# Designing a minibinder for General stress protein 26

Our target was General stress protein 26 from Actinoplanes.

Target sequence: MSPVAALEEDIRNLLATNNMCVLATTDPGGAPHATPVRYFADGFTLIVTSLGDSPKIRNLRADPRMSAGVFAPLTTPESSRGAQLFGTAQILTPGDPGFDARWQIVTRSIHETERTRFLSDPSRCVLAVLTPARIVYTDHWRRRDGHPTRRTLTL

Starting binder: SLDLSDEDEERVAELAEKVVKNGDEDALDELYEIFYDALEKSSSSSSASDYGFINLQFASVSSLASDGSGKDKVVLNIFIDDDGQIFIFAYPV

Modelled complex:
């Protein structure tokens, strides 16, 4: 397996085995916001369910640049890892092209009650699709296999 | 923070055990109902202060009968996001 393919696999594993990230957005005054969110991974893309009038969505509509911090809890040597995702967000509402495809990814992991409640007022619900252009992956455990602790994937 | 009655806390513990041991989807449905109802009651007090993380830890009674190992605790993590969306995660510990 090539070094790039190994890095991609490690990142996919991190994203698939975690469920929370801290989403960074910028408000109109340039101030940073850091919002803990549940995410649903589709490869390297993160999908976040939200209300359309929340501060994070208003921020992303004004400035689509975002970053996301994903990290494993520090409970074992294998869990000493995390990632910074840098990229942009696309905001989708029901009826938009691509909404249904992204929603299908979410529904694989979301309970029926969560799905029903989220769609109860379609005029207010959105999906924030976080597409990274660059991922900085940190993994202290992989030093045992000769990998650098920090590796960058450009997408 | 959400306040649960003693009866609800007992029911939550039972349901969490069913989810962890059996993958019981009906139990997970009922957990969501209990926590959304509690959130709704909190909101009727004109407070939006229930955003955050809730961690509940329970001893698993049915697992202790086999060998008493002490690895049969169940943890229920509840995340209520900035929009009031609830996500429930149940784990053995």
């Amino acid at each position: 397996m090539s070094p790039v393919a190994a890095l991609e696999e490690d990142i996919r594993n991190l994203l698939a085995t975690n469920n929370m990230c801290v989403l960074a957005t910028t408000d109109p005054g340039g101030a940073p916001h850091a919002t803990p969110v549940r995410y649903f991974a589709d490869g390297f893309t993160l999908i976040v369910t939200s209300l359309g009038d929340s501060p994070k969505i208003r921020n992303l509509r004004a400035d689509p640049r975002m970053s996301a911090g994903v990290f494993a809890p520090l409970t074992t040597p294998e869990s000493s890892r995390g990632a910074q995702l840098f990229g942009t967000a696309q905001i989708l509402t029901p009826g938009d092209p691509g909404f249904d495809a992204r929603w299908q990814i979410v529904t694989r992991s979301i309970h029926e009650t969560e799905r029903t409640r989220f769609l109860s007022d379609p005029s207010r619900c959105v999906l924030a699709v976080l597409t990274p252009a660059r991922i900085v992956y940190t993994d202290h455990w992989r030093r045992r296999d000769g990998h650098p602790t920090r590796r960058t994937l450009t997408l | 923070s959400l306040d649960l009655s003693d009866e609800d806390e007992e029911r939550v513990a039972e349901l969490a055990e069913k989810v962890v041991k059996n993958g019981d989807e009906d139990a997970l449905d009922e957990l969501y109902e209990i926590f959304y109802d509690a959130l709704e009651k909190s909101s009727s007090s004109s407070s939006a202060s229930d955003y955050g993380f809730i961690n509940l830890q329970f001893a698993s009674v049915s697992s202790l009968a086999s060998d008493g190992s002490g690895k049969d605790k169940v943890v229920l993590n509840i995340f209520i996001d900035d929009d009031g969306q609830i996500f429930i995660f149940a784990y053995p510990v």

Every structure here was computed rather than measured, as was every verdict on whether a change strengthened, weakened or preserved binding.

## 1. Asp83 to Leu, Ile86 to Tyr

Our first reference, the design to beat, was the starting binder. Its loop residue Asp83 hydrogen-bonded to the target's Ser50 and Leu51 backbone and formed a salt bridge with Lys56. Ile86, in strand 3, had no steady contact.

These substitutions sharply reduced predicted affinity, and we kept the reference. No reliable pose emerged. Leucine cannot supply aspartate's charge or hydrogen bonds, though the bulky tyrosine may have hurt too.

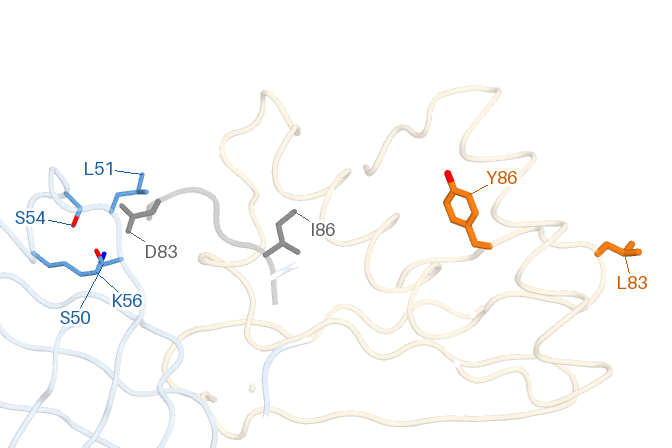
Asp83 to Leu and Ile86 to Tyr, laid onto the earlier pose near target Ser50, Leu51 and Lys56, with old side chains gray, new ones orange and target residues blue. These views use one predicted model apiece and draw its polar contacts as dashes; the text goes by what most predictions agree on, which may be fewer bonds.

## 2. Glu25 to Asp, Tyr32 to Asn

Now to the binder's helix 2, where Glu25 had no lasting partner and Tyr32 rested against the target's Glu114.

When we put these in, predicted affinity fell, and the reference stayed. The binder could not be placed with confidence. Losing the ring's broad surface was a plausible cause.

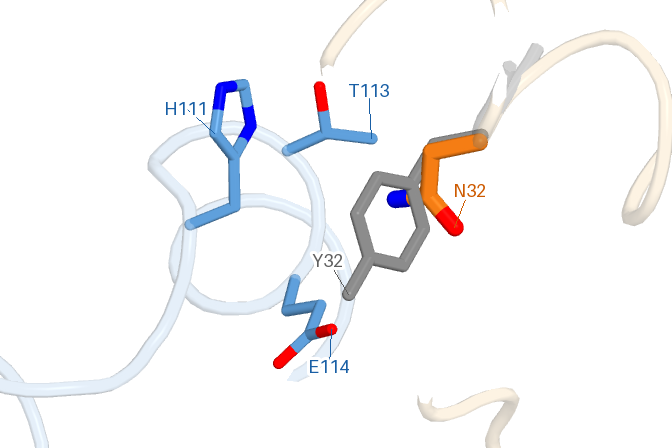
Tyr32 to Asn, laid onto the earlier pose beside target His111, Thr113 and Glu114.

## 3. Asp29 to Glu, Gln85 to Glu, Ile88 to Thr, Phe89 to Arg

Along binder strand 3, Gln85 hydrogen-bonded to the target's Thr49, Ile88 grazed Glu114, and Phe89 leaned on Arg38. Asp29, in helix 2, made no steady contact.

On introducing these, we saw much looser predicted binding, with no convincing pose, and dropped them. Putting arginine beside the target's Arg38 was only one suspect.

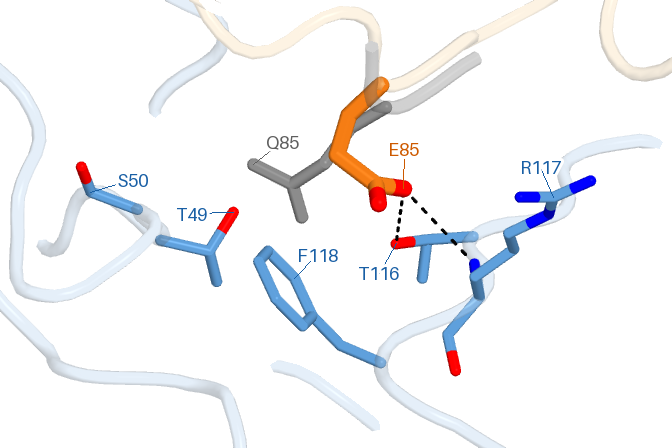
Gln85 to Glu, with target Thr49, Ser50 and Thr116 through Phe118.

## 4. Ile86 to Val, Ala90 to Lys

Neither of these strand 3 residues held on to the target.

Built from the reference, this candidate was the stronger predicted binder and replaced it. Lys90 formed a salt bridge with the target's Glu112 and backbone hydrogen bonds to His111 and Thr113, while Val86 brushed Arg115. Binder Asp82 gained a hydrogen bond to target Ser54, although Gln85 lost target Thr49 and Phe53 lost target Met20. Fastening the strand to the loop around Glu112 probably helped, but neither change was tested alone.

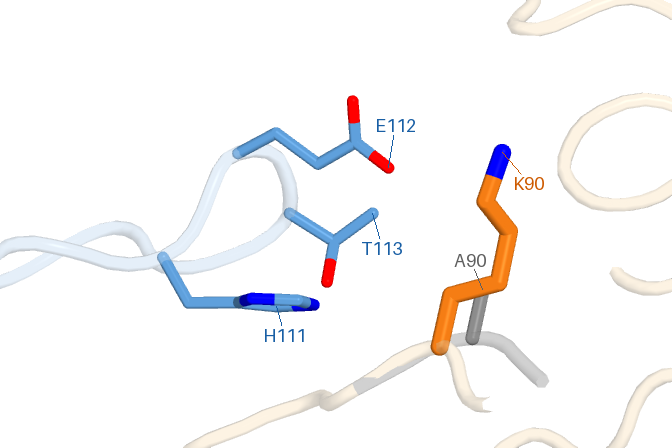
Ala90 to Lys, with target His111, Glu112 and Thr113.

## 5. Ala48 to Leu, Phe87 to Arg

The binder's Ala48 sat in a loop without a steady partner. Phe87, in strand 3, lay against the target's Arg38 and Glu114.

The substitutions greatly reduced predicted affinity and were discarded. With no dependable pose, we could not tell which was responsible.

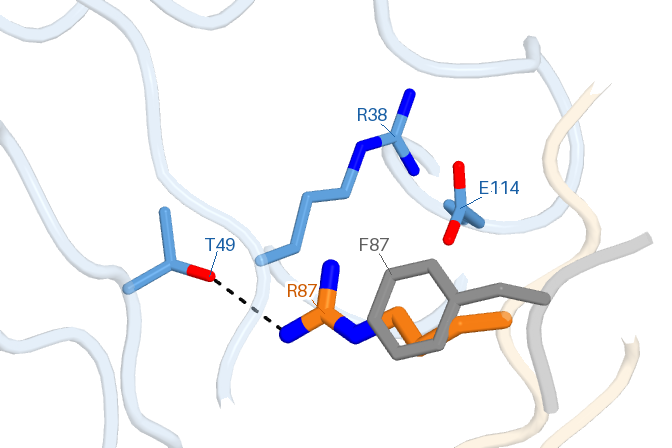
Phe87 to Arg, with target Arg38, Thr49 and Glu114.

## 6. Glu25 to Gly, Tyr51 to Ser

In this reference, Glu25 only skimmed the target's Arg115, and the binder's loop residue Tyr51 had no consistent contact.

When we put these in, predicted affinity roughly held, and we retained the reference. Gly25 still skimmed Arg115, and Ser51 found no partner. Apparently neither side chain was contributing much at this stage.

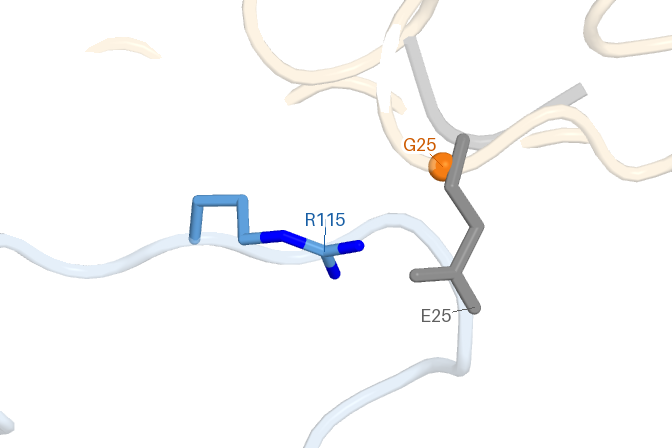
Glu25 to Gly, with target Arg115.

## 7. Phe79 to Leu, Phe87 to Asp

Phe79, in binder strand 2, covered the target's hydrophobic Met20, Pro36 and Val37. Phe87 still rested on Arg38 and Glu114.

Introducing these gave far looser modelled binding, so we dropped them. Leu79 merely grazed target Met20 and Arg38, and Asp87 sat near the equally negative Glu114. The pose shifted, breaking the salt bridge from binder Asp29 to target Arg115. Poorer packing and charge repulsion probably both contributed.

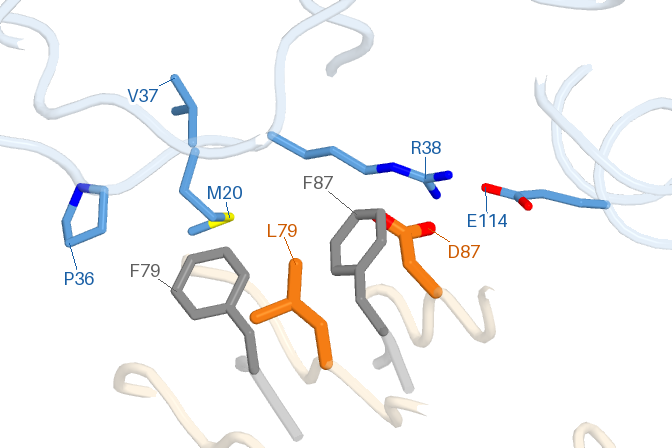
Phe79 to Leu and Phe87 to Asp, with target Met20, Pro36, Val37, Arg38 and Glu114.

## 8. Gly52 to Val, Phe87 to Arg

Gly52, in binder strand 1, had no steady contact, and Phe87 lay against the target's Arg38 and Glu114.

This candidate was the stronger predicted binder and became the reference. Arg87 kept that packing and added contact with target Thr116, a hydrogen bond to Thr49 and a salt bridge with Glu114. These gains seemingly outweighed the like charge of Arg38 and lost hydrogen bonds to target Ser54. Val52 made no lasting contact but may have stiffened its strand. The same arginine had fared badly beside Leu48, so its companion mattered.

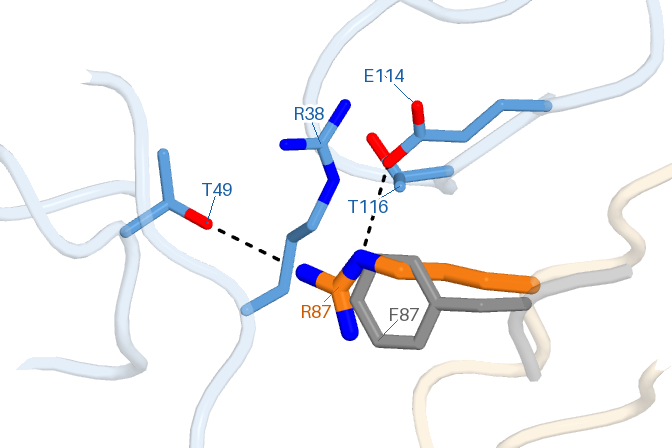
Phe87 to Arg, with target Arg38, Thr49, Glu114 and Thr116.

## 9. Ser49 to Val, Phe79 to Leu, Asp82 to His, Asp83 to Tyr

Both binder aspartates formed salt bridges with the target's Lys56, with Asp82 also touching Thr35 and Asp83 holding Ser50 and Leu51. Binder Phe79 covered the hydrophobic patch, and Ser49 brushed target Pro55.

These substitutions cut predicted affinity steeply and were rejected. No credible pose remained, perhaps because the loop lost its negative charge just as the patch lost its ring.

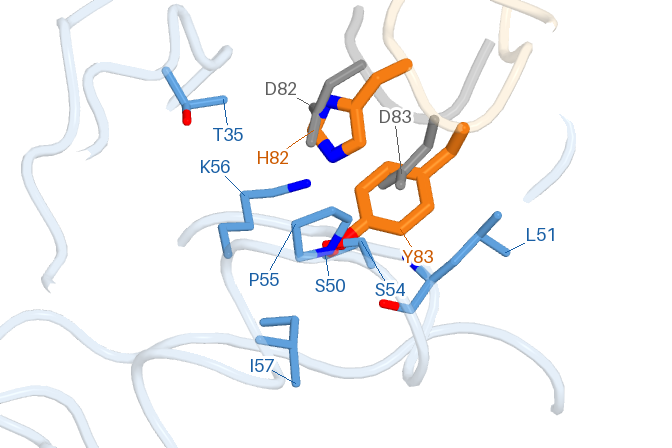
Asp83 to Tyr and Asp82 to His, laid onto the earlier pose near target Thr35, Ser50, Leu51 and Lys56.

## 10. Tyr36 to Gln, Tyr91 to Met

Tyr36, in binder helix 2, leaned on the target's Arg117. Tyr91, in strand 3, hydrogen-bonded to target Asn19 and rested on His111.

When we put these in, predicted affinity plunged, and the reference stood. The pose became uncertain. Flat rings suit arginine and histidine partners, and these flexible replacements probably could not imitate them.

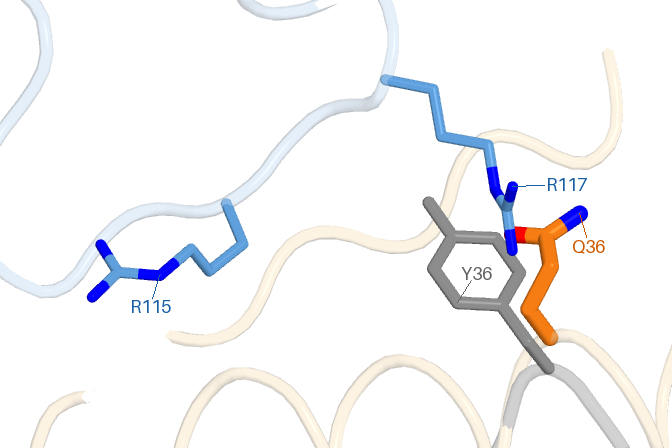
Tyr36 to Gln, with target Arg115 and Arg117.

## 11. Phe79 to Trp, Gln85 to Leu

Phe79 sat on the target's hydrophobic patch. Binder Gln85 by now hydrogen-bonded to the target's Arg117 backbone and touched Phe118.

With these introduced, we saw much looser predicted binding and no trustworthy pose, so we kept neither. Tryptophan may have been too large, and leucine's side chain cannot hydrogen-bond.

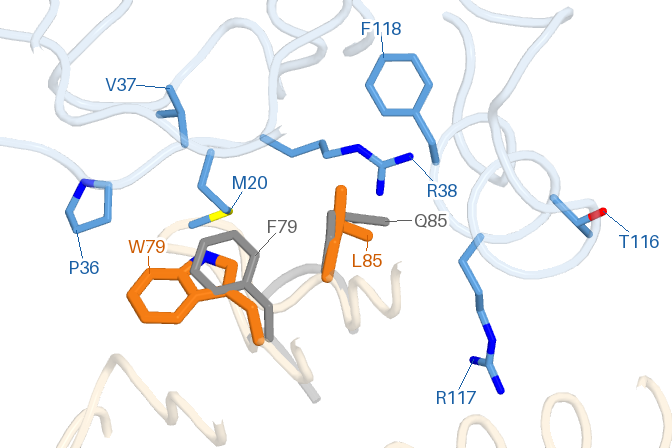
Phe79 to Trp and Gln85 to Leu, with target Met20, Pro36 through Arg38, and Thr116 through Phe118.

## 12. Arg87 to Lys, Phe89 to Tyr, Lys90 to Ile, Tyr91 to Arg

Back on strand 3, Arg87 linked the target's Thr49 and Glu114, and Phe89 contacted Arg38, His111 and Glu114. Lys90's backbone bonded to target His111 and Thr113, while Tyr91 held Asn19 and His111.

This candidate was the weaker predicted binder and was set aside. Tyr89 gained hydrogen bonds to target Arg38 and Glu114, but Lys87 kept only packing, Ile90 lost the His111 bond, and Arg91 had no steady partner. Positive charge alone seemed not to replace arginine's branched tip at position 87.

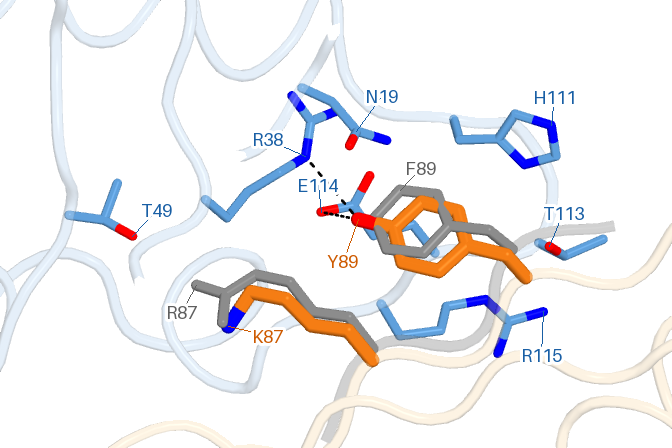
Phe89 to Tyr and Arg87 to Lys, with target residues including Arg38, Thr49, His111 and Glu114.

## 13. Asp29 to Tyr, Asp83 to Glu

Binder Asp29 formed a salt bridge with the target's Arg115, and Asp83 engaged Ser50, Leu51 and Lys56.

The substitutions strongly reduced predicted affinity, leaving no reliable pose, and were dropped. Tyrosine removed a charge that suited Arg115, while glutamate kept its charge but may have been too long.

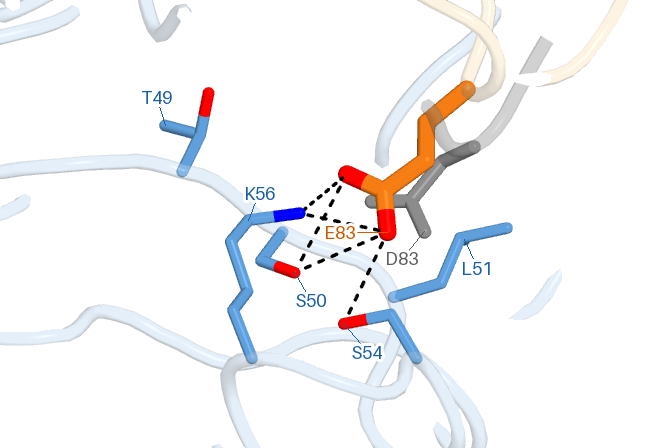
Asp83 to Glu, with target Ser50, Leu51, Ser54 and Lys56.

## 14. Glu33 to Gln, Glu40 to Asp, Lys41 to Arg, Ala59 to Pro

Ala59 lay in binder strand 1 and the others in helix 2. Only Glu40 reached the target, grazing Arg117.

When we put these in, predicted affinity rose, giving us a new reference. None of the new residues made steady contact, and binder Arg87 lost its packing on target Thr116. The contacts did not explain the gain.

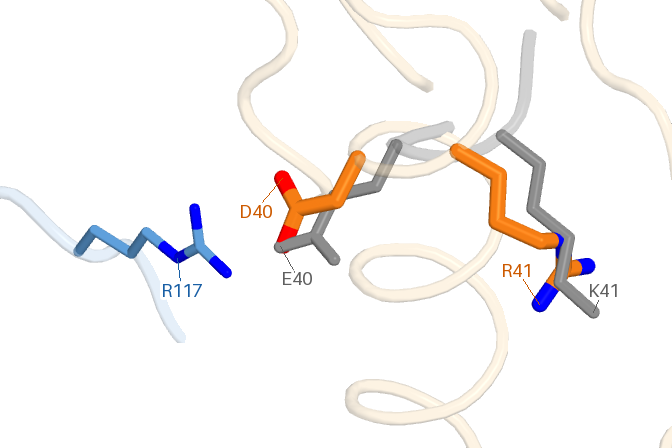
Glu40 to Asp and Lys41 to Arg, with target Arg117.

## 15. Leu28 to Pro, Phe89 to Ala

Leu28, in binder helix 2, nestled against the target's Thr113 and Arg115. Phe89 spanned Arg38, His111 and Glu114.

Introducing these gave far looser predicted binding, and we kept the reference. The pose moved: Pro28 met target His111, Ala89 scarcely reached Arg38, and binder Glu25 and Asp29 lost their salt bridges with Arg115. Proline may have distorted the helix, while alanine probably left a gap.

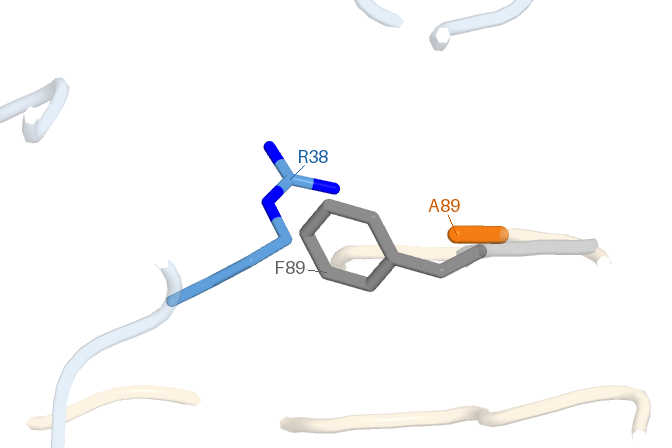
Phe89 to Ala beside target Arg38, with the old binder laid onto the new pose.

## 16. Leu28 to Val, Phe79 to Ser, Asp82 to Glu, Val93 to Leu

Leu28 touched the target's Thr113 and Arg115, and Phe79 its hydrophobic patch. Asp82 met target Thr35 and Lys56, and the terminal Val93 met His111.

This candidate was the weaker predicted binder and was not kept. Val28 preserved its contacts, Glu82 retained the salt bridge, and Leu93 moved to target Thr75. Ser79 lost the patch entirely, and binder Phe53 left Met20. Uncovering that surface was a likely cost.

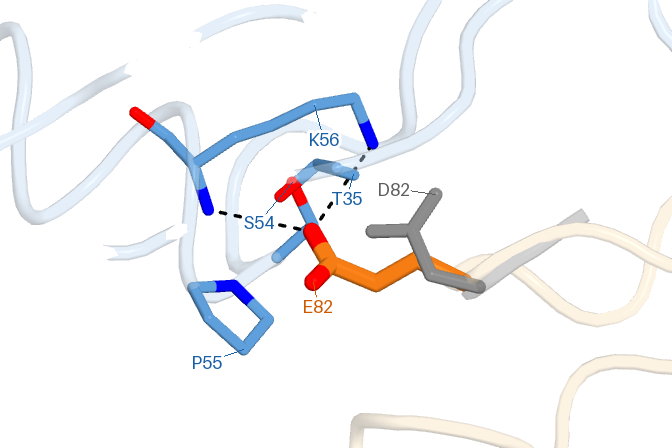
Asp82 to Glu, with target Thr35, Ser54, Pro55 and Lys56.

## 17. Val20 to Ala, Val86 to Ala

Val20, in binder helix 1, had no steady contact, and Val86 only brushed the target's Arg115.

These substitutions greatly reduced predicted affinity and were discarded. No convincing pose emerged. So little contact could hardly explain that, but the valines may have supported the binder's own fold.

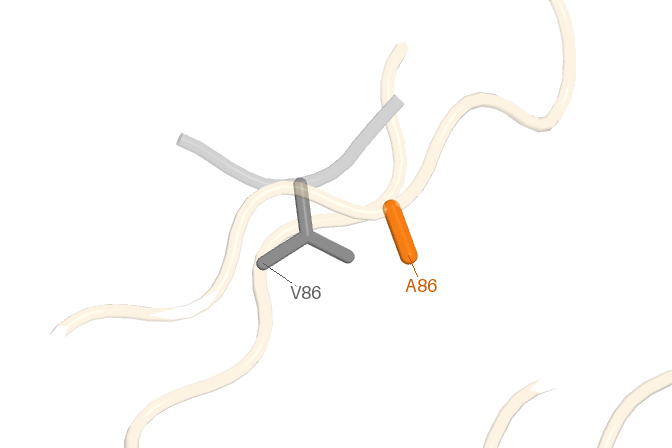
Val86 to Ala, with no target residue close enough to draw.

## 18. Ala48 to Leu, Val86 to Ala

Binder Ala48 had no lasting partner, and Val86 just reached the target's Arg115.

When we put these in, predicted affinity fell steeply, with no dependable pose, and the reference stayed. Each change had appeared in another heavy loss, so both were suspect, perhaps for disturbing the fold.

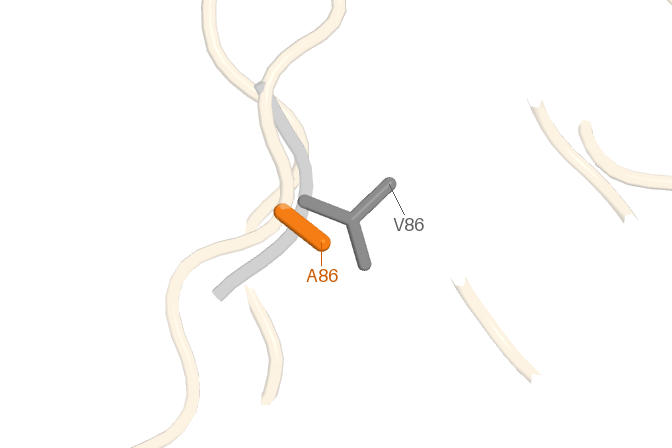
Val86 to Ala, with no target residue within drawing range.

## What this target wants

The best design was candidate 14, with a confidently modelled interface and far better predicted binding than the start. It carried Ile86 to Val, Ala90 to Lys, Gly52 to Val, Phe87 to Arg, Glu33 to Gln, Glu40 to Asp, Lys41 to Arg and Ala59 to Pro.

Final binder: SLDLSDEDEERVAELAEKVVKNGDEDALDELYQIFYDALDRSSSSSSASDYVFINLQFPSVSSLASDGSGKDKVVLNIFIDDDGQVRIFKYPV

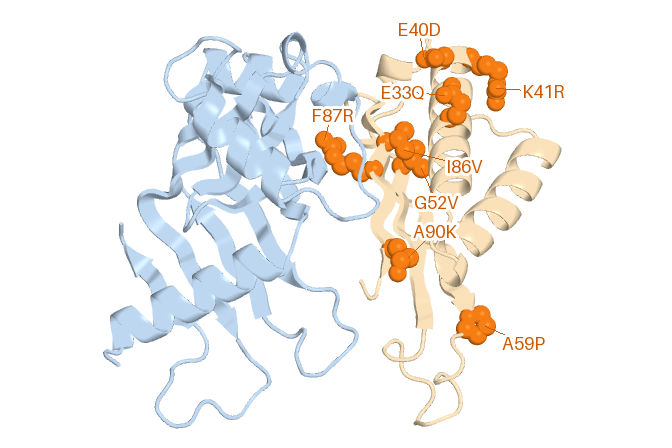
The final complex, with the target pale blue, the binder pale orange and changed side chains as orange spheres.

Changes always came in groups, so individual preferences remain inferences. The predictions favor Phe79, joined by Phe53, on the target's hydrophobic patch, and acidic residues at binder positions 82 and 83 facing target Lys56, particularly the short Asp83.

Along strand 3, they favor polar Gln85, Arg87 reaching target Thr49 and Glu114, and rings at 89 and 91 against target His111. The backbones of Ile88 and Lys90 fasten the strand to that same target loop, with Lys90's charge meeting Glu112. In helix 2, they favor Glu25, Leu28, Asp29 and Tyr32 around target Arg115, and Tyr36 against Arg117.

They argue against resizing Phe79, replacing Asp83, stripping the interface rings, and putting an acid at 87 or proline at 28. They also caution against leucine at 48 and alanine at 86, even though those binder positions make little contact with the target.